The target was a DUF2441 domain-containing protein from Eubacteriales, possibly just one domain of it. Its binding site combined exposed strands, a largely nonpolar helical face and an adjoining loop.

Target sequence: MAYERIDRPKGLLYHYTKRENIELILQDGRIRKFRDTECWFCASLEDTLRLMELTVMEEGKLYYDTNGLPRRYPKFMPEEYVVLELSPRYQNGNWVIWNQEFPAGVPEEILRLGEEFSHLKVGFRGDLRFYENPNIYEVAELLQEQTQTPQITM

Starting binder, a 66-residue minibinder: MELPLEVLERVFRSPDPEVDIYLDGVRYRVKKERNVLSITITEGDREYEVEIFIIHGNAFVKEVRQ

Structure prediction before any mutation:
Amino acid sequence: MAYERIDRPKGLLYHYTKRENIELILQDGRIRKFRDTECWFCASLEDTLRLMELTVMEEGKLYYDTNGLPRRYPKFMPEEYVVLELSPRYQNGNWVIWNQEFPAGVPEEILRLGEEFSHLKVGFRGDLRFYENPNIYEVAELLQEQTQTPQITM
Amino acid sequence: MELPLEVLERVFRSPDPEVDIYLDGVRYRVKKERNVLSITITEGDREYEVEIFIIHGNAFVKEVRQ
Repeated sequence: MAYERIDRPKGLLYHYTKRENIELILQDGRIRKFRDTECWFCASLEDTLRLMELTVMEEGKLYYDTNGLPRRYPKFMPEEYVVLELSPRYQNGNWVIWNQEFPAGVPEEILRLGEEFSHLKVGFRGDLRFYENPNIYEVAELLQEQTQTPQITM
Repeated sequence: MELPLEVLERVFRSPDPEVDIYLDGVRYRVKKERNVLSITITEGDREYEVEIFIIHGNAFVKEVRQ
């Protein structure tokens, strides 16, 4: 019940990852699913940065790895991250969203976070292959552009 | 308010819906309901409650005042 099937998304997909993964991704020509589950994508650079803001950018935030073990995100180092802009190949397979179901009495702000997660990303149940090498965006540069102030003339 | 990872791991590994853990002089009473953990923390004569909401593997922590 936490996953809901959707139609294949149209257009470009965005995937944040560690810089260290780029070489393997380019050699493989695909984004590999993590273990036997999904690989996840956003619809825009803006959505990708927001997803990162809710997760890897929050130092010390508790998360559960794919084995269910509790961990805390380390200090966020923007230079360690990139966002890949992908032109996905057509592939047979299931596209999903994460649709968290909550018990009764959950605070409204938590319900809104759950809804936001459902809208920020889509998952493919399989490895996602791409036609062309992705465009690569440096997260450090994207964040600098977000905070850029108006040019000051002396 | 930092929750020890050892406590959270023991809660995860336990099949029980309620788990009672004593670690380093602190008592953690945990109730599990789907993606919500309700934790009562007792340290000496102090008691506080924390709720942890797990959304797609990411935890969102709220302190509950008692």

All structures and binding effects here were estimated by computation, and only experiments could confirm them.

The binder's fifth strand paired with the target's backbone around Leu62 and Tyr64, while its fourth strand and the next loop met the target's helical face, from Ile110 to Phe117. Each mutant was built from, and compared with, the best design so far, called the incumbent. Mutations always refer to the binder.

In E33R/F53K, Glu33 had touched target Pro103, and Phe53 had covered target Val106, Pro107 and Ile110. The mutant ranked far lower, and no reliable binding arrangement emerged. A charged lysine probably suited that nonpolar patch poorly, although Arg33 may have contributed.

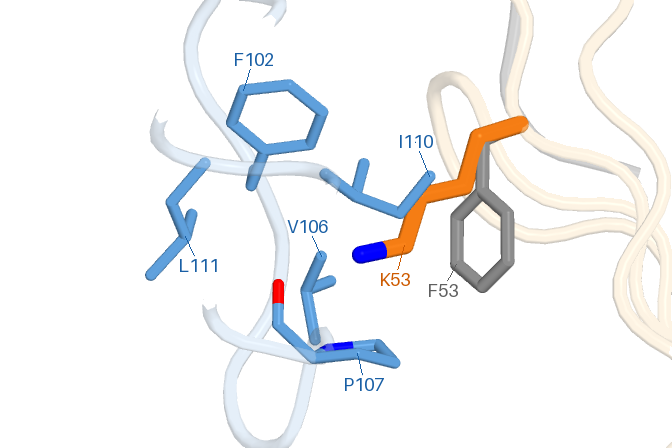
F53K, overlaid on the earlier pose near target Val106, Pro107 and Ile110, with the old side chain gray, the new one orange and target residues blue. These views use one predicted model apiece and draw its polar contacts as dashes; only those that persist from model to model count as bonds in the text.

F12N/F53W changed the same Phe53, along with Phe12, a helix residue lying against target Gly68. The ranking hardly moved. Asn12 hydrogen-bonded to the Gly68 backbone, and Trp53 kept the nonpolar patch while reaching target Phe102 and Pro103. There was apparently room for a larger aromatic ring.

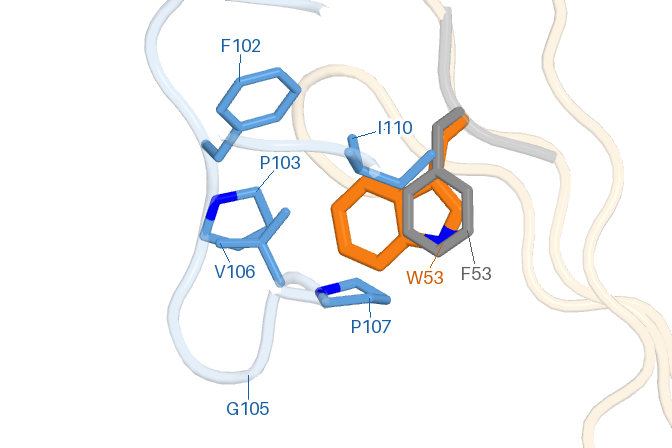
F53W beside target Phe102, Pro103, Val106, Pro107 and Ile110.

L3I/F60Y replaced Leu3, whose backbone hydrogen-bonded to target Arg72, and Phe60, which rested on target Lys61, Leu113 and Phe117. This mutant was level with the incumbent. Ile3 only grazed Arg72, while Tyr60 preserved the ring's contacts and added a hydrogen bond to Lys61, for no net benefit.

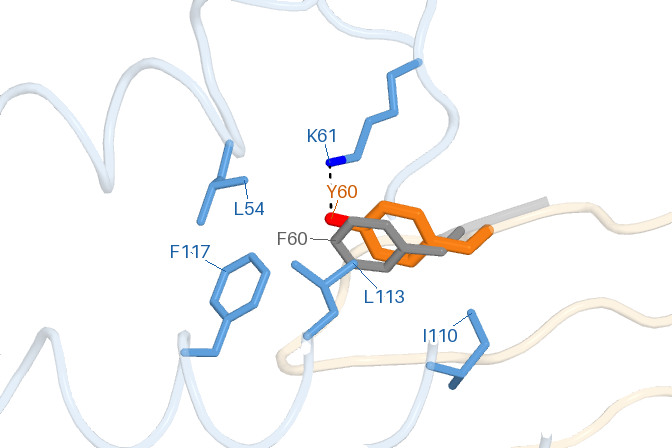
F60Y among target Lys61, Leu113 and Phe117.

F12E/V36A/I55M/G57T altered Phe12, Val36 beside target Pro103, and Ile55, which nestled among target Phe102, Leu113, Gly114 and Phe117. It also replaced Gly57, whose backbone paired with target Tyr64. The calculation disfavored it. Glu12 shifted to Tyr64, Ala36 lost contact, Met55 extended to target Trp98 and Ile110, and Thr57 kept the pairing. Lost packing at 36 or strain from replacing a loop glycine could have outweighed methionine's reach.

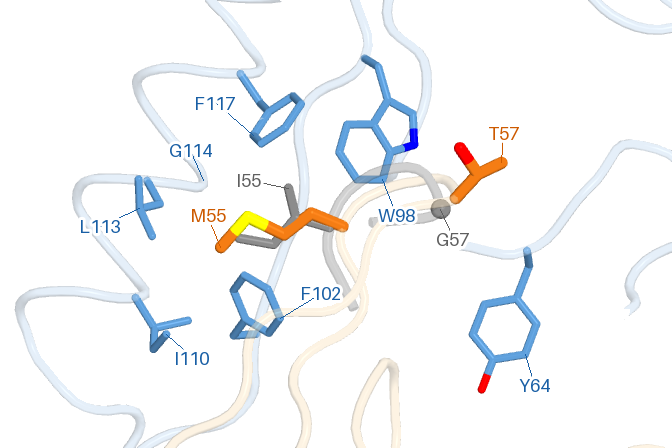
I55M and G57T with target Tyr64, Trp98, Phe102, Leu113 and Phe117.

L3D/F60E put acids in place of Leu3, at target Arg72, and Phe60, at target Lys61, Leu113 and Phe117. It ranked lower. Asp3 scarcely met Arg72, and binder Glu2 lost its salt bridge there. Glu60 formed a salt bridge with Lys61, but gave up Phe117 and sat near target Glu58. Like-charge repulsion and the missing ring plausibly cost more than the new ion pair returned.

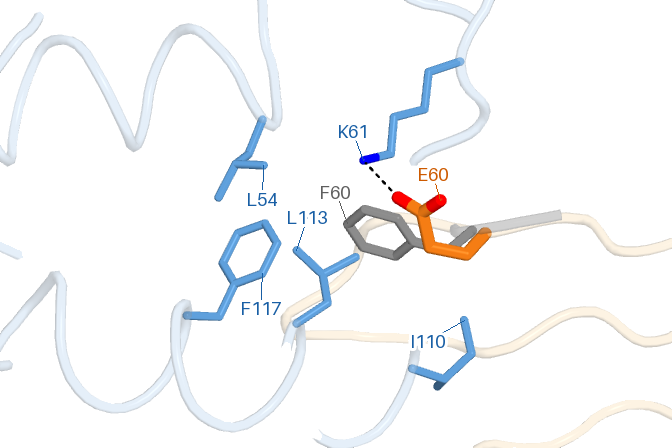
F60E near target Lys61, Ile110, Leu113 and Phe117.

N35M/F53I/G57F/F60W changed Asn35, which touched target Gln100 and Phe102, together with Phe53 and Phe60 on the helical face and Gly57 at the backbone pairing. The calculation strongly disfavored the combination. Met35 added target Pro103, Phe57 reached target Met1, Phe34 and Arg35, and Trp60 kept its predecessor's partners, but Ile53 retained only target Ile110. Poorer coverage there and crowding from the new rings were both possible causes.

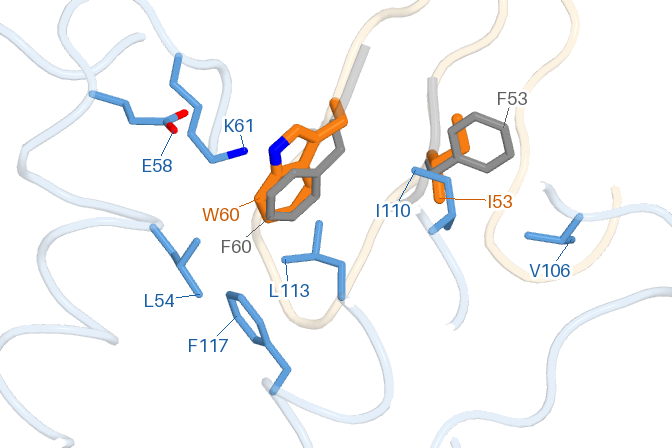
F60W and F53I with target Lys61, Val106, Ile110, Leu113 and Phe117.

In E9R/E33L/L37K/I52R, Glu9 had lain against target Leu69 and Pro70, and Glu33 against target Pro103. Leu37 and Ile52 had only brushed target Tyr64 and Leu62, respectively. The result ranked far lower. Arg9 kept only Pro70, Leu33 stayed on Pro103, and Lys37 hydrogen-bonded to Tyr64. Arg52 met Leu62 but approached target Arg72, a likely repulsion. Charging two nonpolar strand positions may also have unsettled the binder's fold.

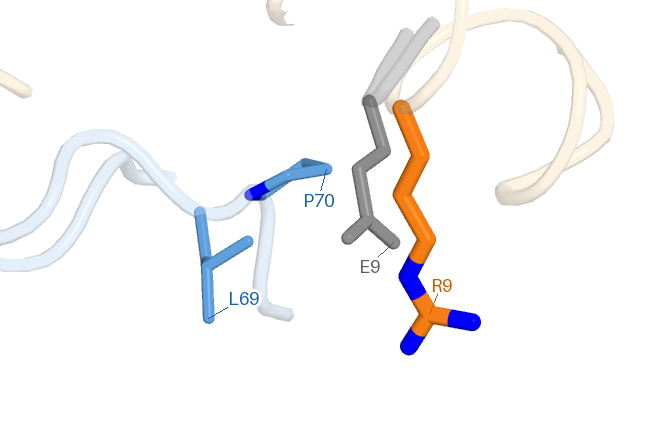
E9R beside target Leu69 and Pro70.

F12R/R34I/N58H/K62R replaced Phe12 at target Gly68 and Arg34 at target Pro103. It also changed Asn58, which touched target Thr55 and hydrogen-bonded to target Tyr73, and Lys62, which met target Pro107 and formed a salt bridge with target Glu109. The mutant ranked higher and became the incumbent. Arg12 lay on target Tyr64 and hydrogen-bonded to the Gly68 backbone, while His58 kept its predecessor's contacts and added target Lys61 and Tyr63. Ile34 made only light contact, and Arg62 kept Pro107 without the salt bridge. Broader coverage of the target's strands may have helped, but no mutation was isolated.

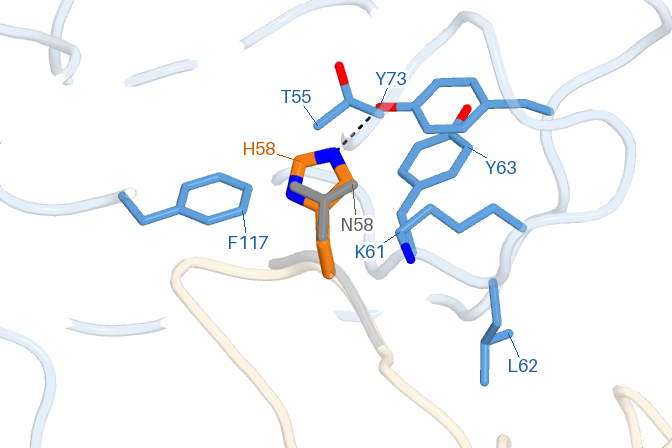
N58H among target Thr55, Lys61, Tyr63 and Tyr73.

L3Y/R62Y placed tyrosines where Leu3 had bonded to target Arg72 and Arg62 had touched target Pro107. It fell below the new incumbent. Both contacts survived, but binder Glu2 lost its hold on Arg72. That loss, or removing a positive charge near target Glu109, could have been responsible.

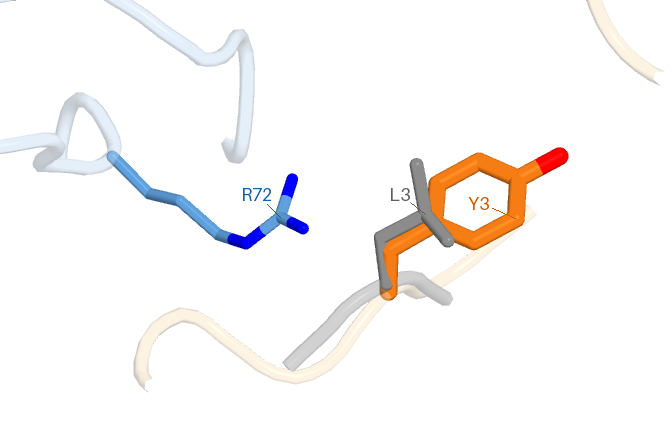
L3Y beside target Arg72.

G57Y/H58Y changed Gly57, paired with target Tyr64, and His58, hydrogen-bonded to target Tyr73. The calculation disfavored the pair. The backbone pairing held, but Tyr58 lost Tyr73 and target Lys61 while gaining target Phe117. Two bulky rings were perhaps too much for this turn.

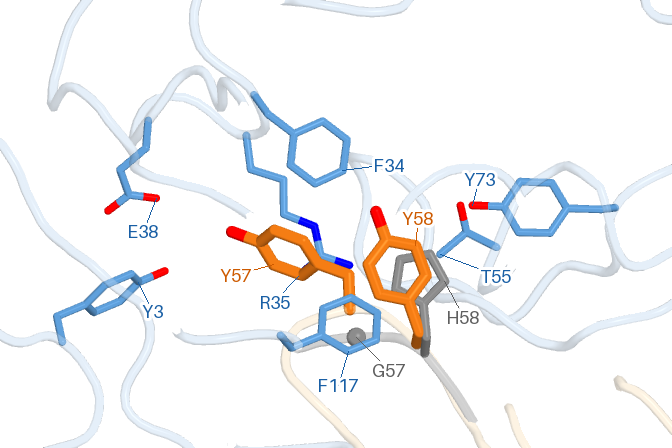
H58Y and G57Y with target Phe34, Arg35, Thr55, Tyr73 and Phe117.

E33F/H58I replaced Glu33 at target Pro103 and His58 among target Thr55, Lys61, Tyr63 and Tyr73. The ranking was essentially unchanged. Phe33 hardly reached Pro103. Ile58 contacted Thr55, Lys61, Tyr73 and target Phe117, and binder Arg62 formed a salt bridge with target Glu109. The hydrogen bond from position 58 therefore seemed dispensable when other contacts compensated.

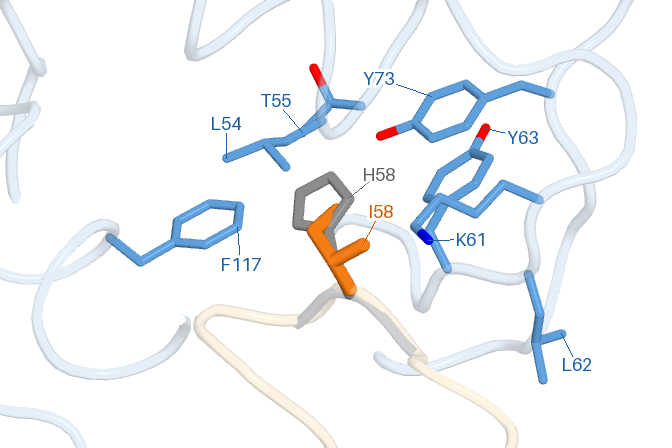
H58I among target Thr55, Lys61, Tyr73 and Phe117.

E9R/N35R/I52R/I54T altered Glu9 at target Leu69 and Pro70, and Ile52 near target Leu62. It also replaced Asn35, now bonded to the backbone of target Glu101, and Ile54, which touched target Tyr64 and bonded through its backbone to target Gln100. It ranked far lower, with no dependable model of the complex. E9R and I52R had now shared two steep declines, casting suspicion on added positive charge near the target's arginines.

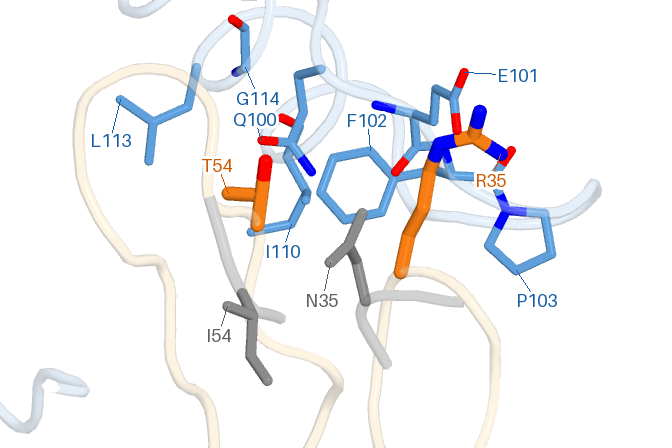
N35R and I54T, overlaid on the earlier pose near target Gln100, Glu101 and Phe102.

L8I/V36L/I55T/F60I changed Leu8 on target Leu62 and Pro70, Val36 on target Phe102 and Pro103, and Ile55 and Phe60, which shared target Leu113 and Phe117. The calculation heavily disfavored this mutant and could not place it with confidence. A smaller, polar residue at 55 and loss of the ring at 60 probably eroded the hydrophobic center of the interface.

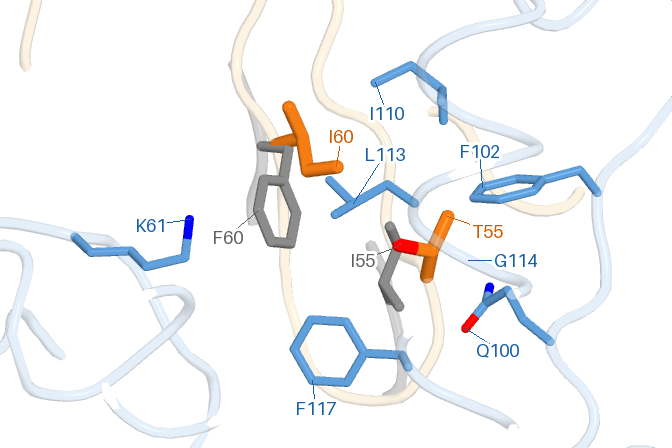
I55T and F60I, overlaid on the earlier pose near target Phe102, Leu113 and Phe117.

L5Y/E33F/H56F/H58S replaced Leu5 at target Pro70, Glu33 at target Pro103 and His58 at target Tyr73. The remaining residue, His56, had touched target Trp40, Trp98 and Phe117 and hydrogen-bonded to target Lys121. This mutant dropped far below the incumbent. Phe56 lost Phe117 and the Lys121 bond, and Ser58 only skimmed its surroundings. Tyr5 bonded to the backbone of target Arg72, but binder Glu2 and Leu3 let go of that residue. Since E33F had been tolerated earlier, the other mutations were likelier causes.

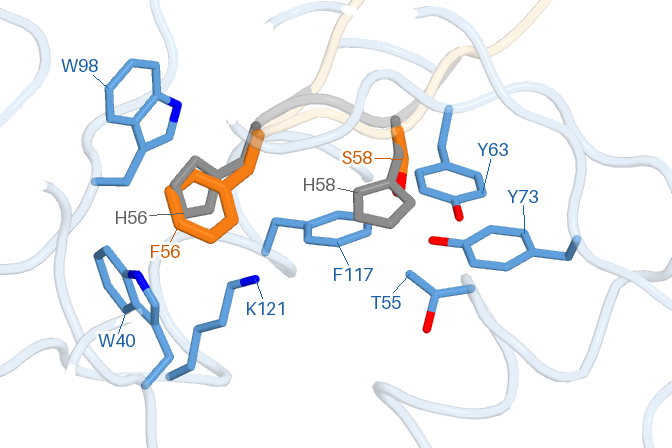
H56F and H58S with target Trp40, Tyr73, Trp98 and Lys121.

E2W/L3Y/I34N/I54Y changed Glu2 and Leu3 at target Arg72, Ile34 near target Pro103, and Ile54 on target Tyr64. A lower ranking followed. Trp2 made no lasting contact, Tyr3 added target Leu62, Asn34 stayed marginal, and Tyr54 kept the existing partners. The forfeited salt bridge from Glu2 was one possible cost, though the contacts gave no clear answer.

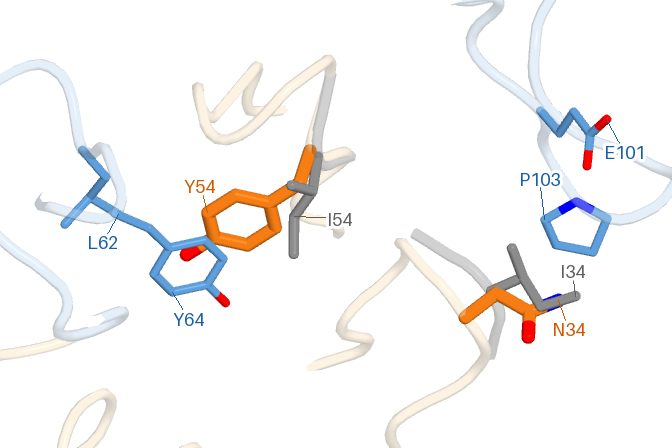
I54Y and I34N with target Leu62, Tyr64, Glu101 and Pro103.

In F53Y/A59L, Phe53 had covered target Phe102, Val106, Pro107 and Ile110. Ala59 had touched target Leu62 and made backbone hydrogen bonds to it and to target Lys61. The calculation favored this mutant, which became the incumbent. Tyr53 kept the same partners, while Leu59 preserved the bonds and extended to target Tyr63 and Tyr64. Leucine probably filled space that alanine had left empty, although tyrosine may have helped too.

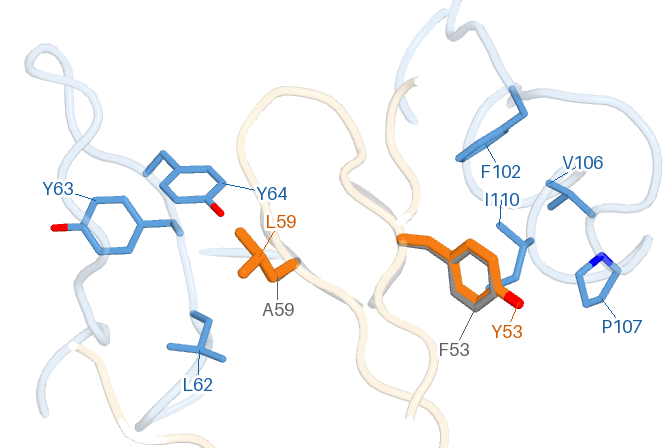
F53Y and A59L with target Leu62, Tyr63, Tyr64, Phe102 and Ile110.

E9D/H58N shortened Glu9, at target Leu69 and Pro70, and restored asparagine where His58 had spanned target Thr55, Lys61, Tyr63 and Tyr73. The two designs ranked about equally. Asp9 kept Pro70, and Asn58 kept Lys61 and the bond to Tyr73. Histidine's wider contacts apparently mattered little in this background.

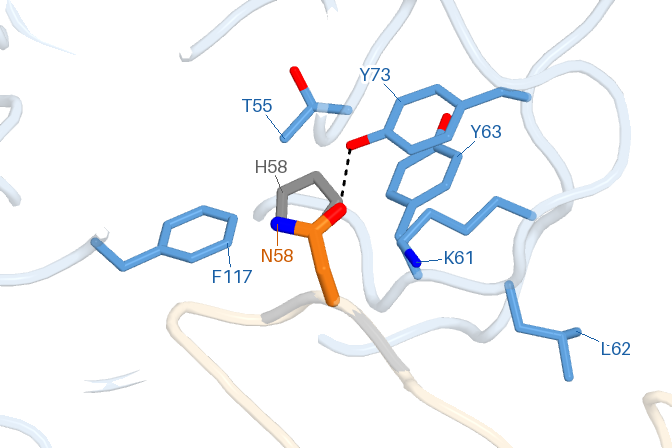
H58N near target Thr55, Lys61, Tyr63 and Tyr73.

E2G/R12G/E33G/R62T removed Glu2, now only brushing target Arg72, Arg12 at target Tyr64 and Gly68, and Glu33 at target Pro103. It also replaced Arg62, which touched target Pro107 and had a salt bridge to target Glu109. The mutant was disfavored. The glycines made little or no contact, and Thr62 met only target Ile110. Lost peripheral contacts and a more flexible backbone were both plausible explanations.

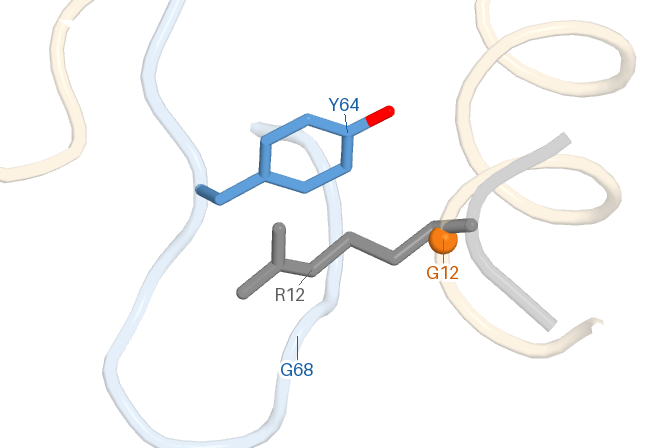
R12G beside target Tyr64 and Gly68.

E2Y/R10A replaced Glu2, at the fringe of target Arg72, and Arg10, which had no lasting target contact. The calculation showed no real preference, so the incumbent stayed. Tyr2 lay against Arg72 and Ala10 remained out of contact, suggesting that neither position contributed much here.

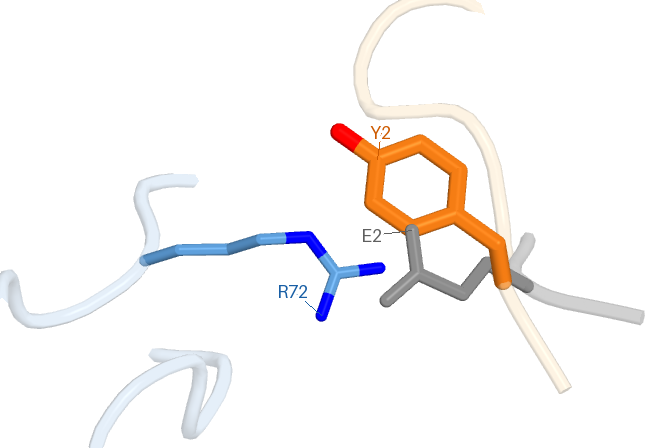
E2Y beside target Arg72.

The best design overall carried F12R/R34I/F53Y/N58H/A59L/K62R. It ranked far higher than the starting binder, and its interface was predicted with confidence.

Final sequence: MELPLEVLERVRRSPDPEVDIYLDGVRYRVKKEINVLSITITEGDREYEVEIYIIHGHLFVREVRQ

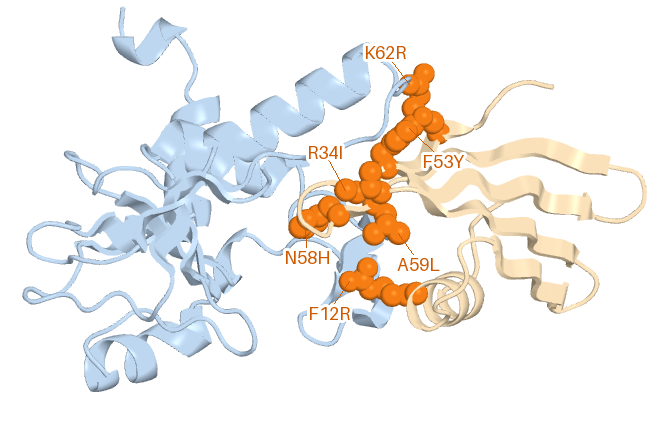
The whole final complex, with the target pale blue, the binder pale orange and side chains that differ from the start as orange spheres.

Taken together, the predictions favored an interface carried by binder positions 53 to 60, with backbone pairing from 57 and 59 to target Tyr64 and Leu62. Preferred side chains were an aromatic ring at 53 over target Val106, Pro107 and Ile110, and isoleucine at 55 with phenylalanine or tyrosine at 60 against target Leu113 and Phe117. Histidine at 56 reached target Lys121, glycine suited 57, and leucine at 59 covered target Tyr63 and Tyr64. Position 58 accepted histidine, asparagine or isoleucine. At the edges, the best design used Arg12 by target Tyr64 and Gly68, and Arg62 by target Glu109.

The predictions argued against charge at 53 or 60, loss of either ring, replacement of Gly57, arginines at 9 and 52, and trimming peripheral side chains to glycine. Because every mutant combined mutations, these preferences remained inferences about the individual positions.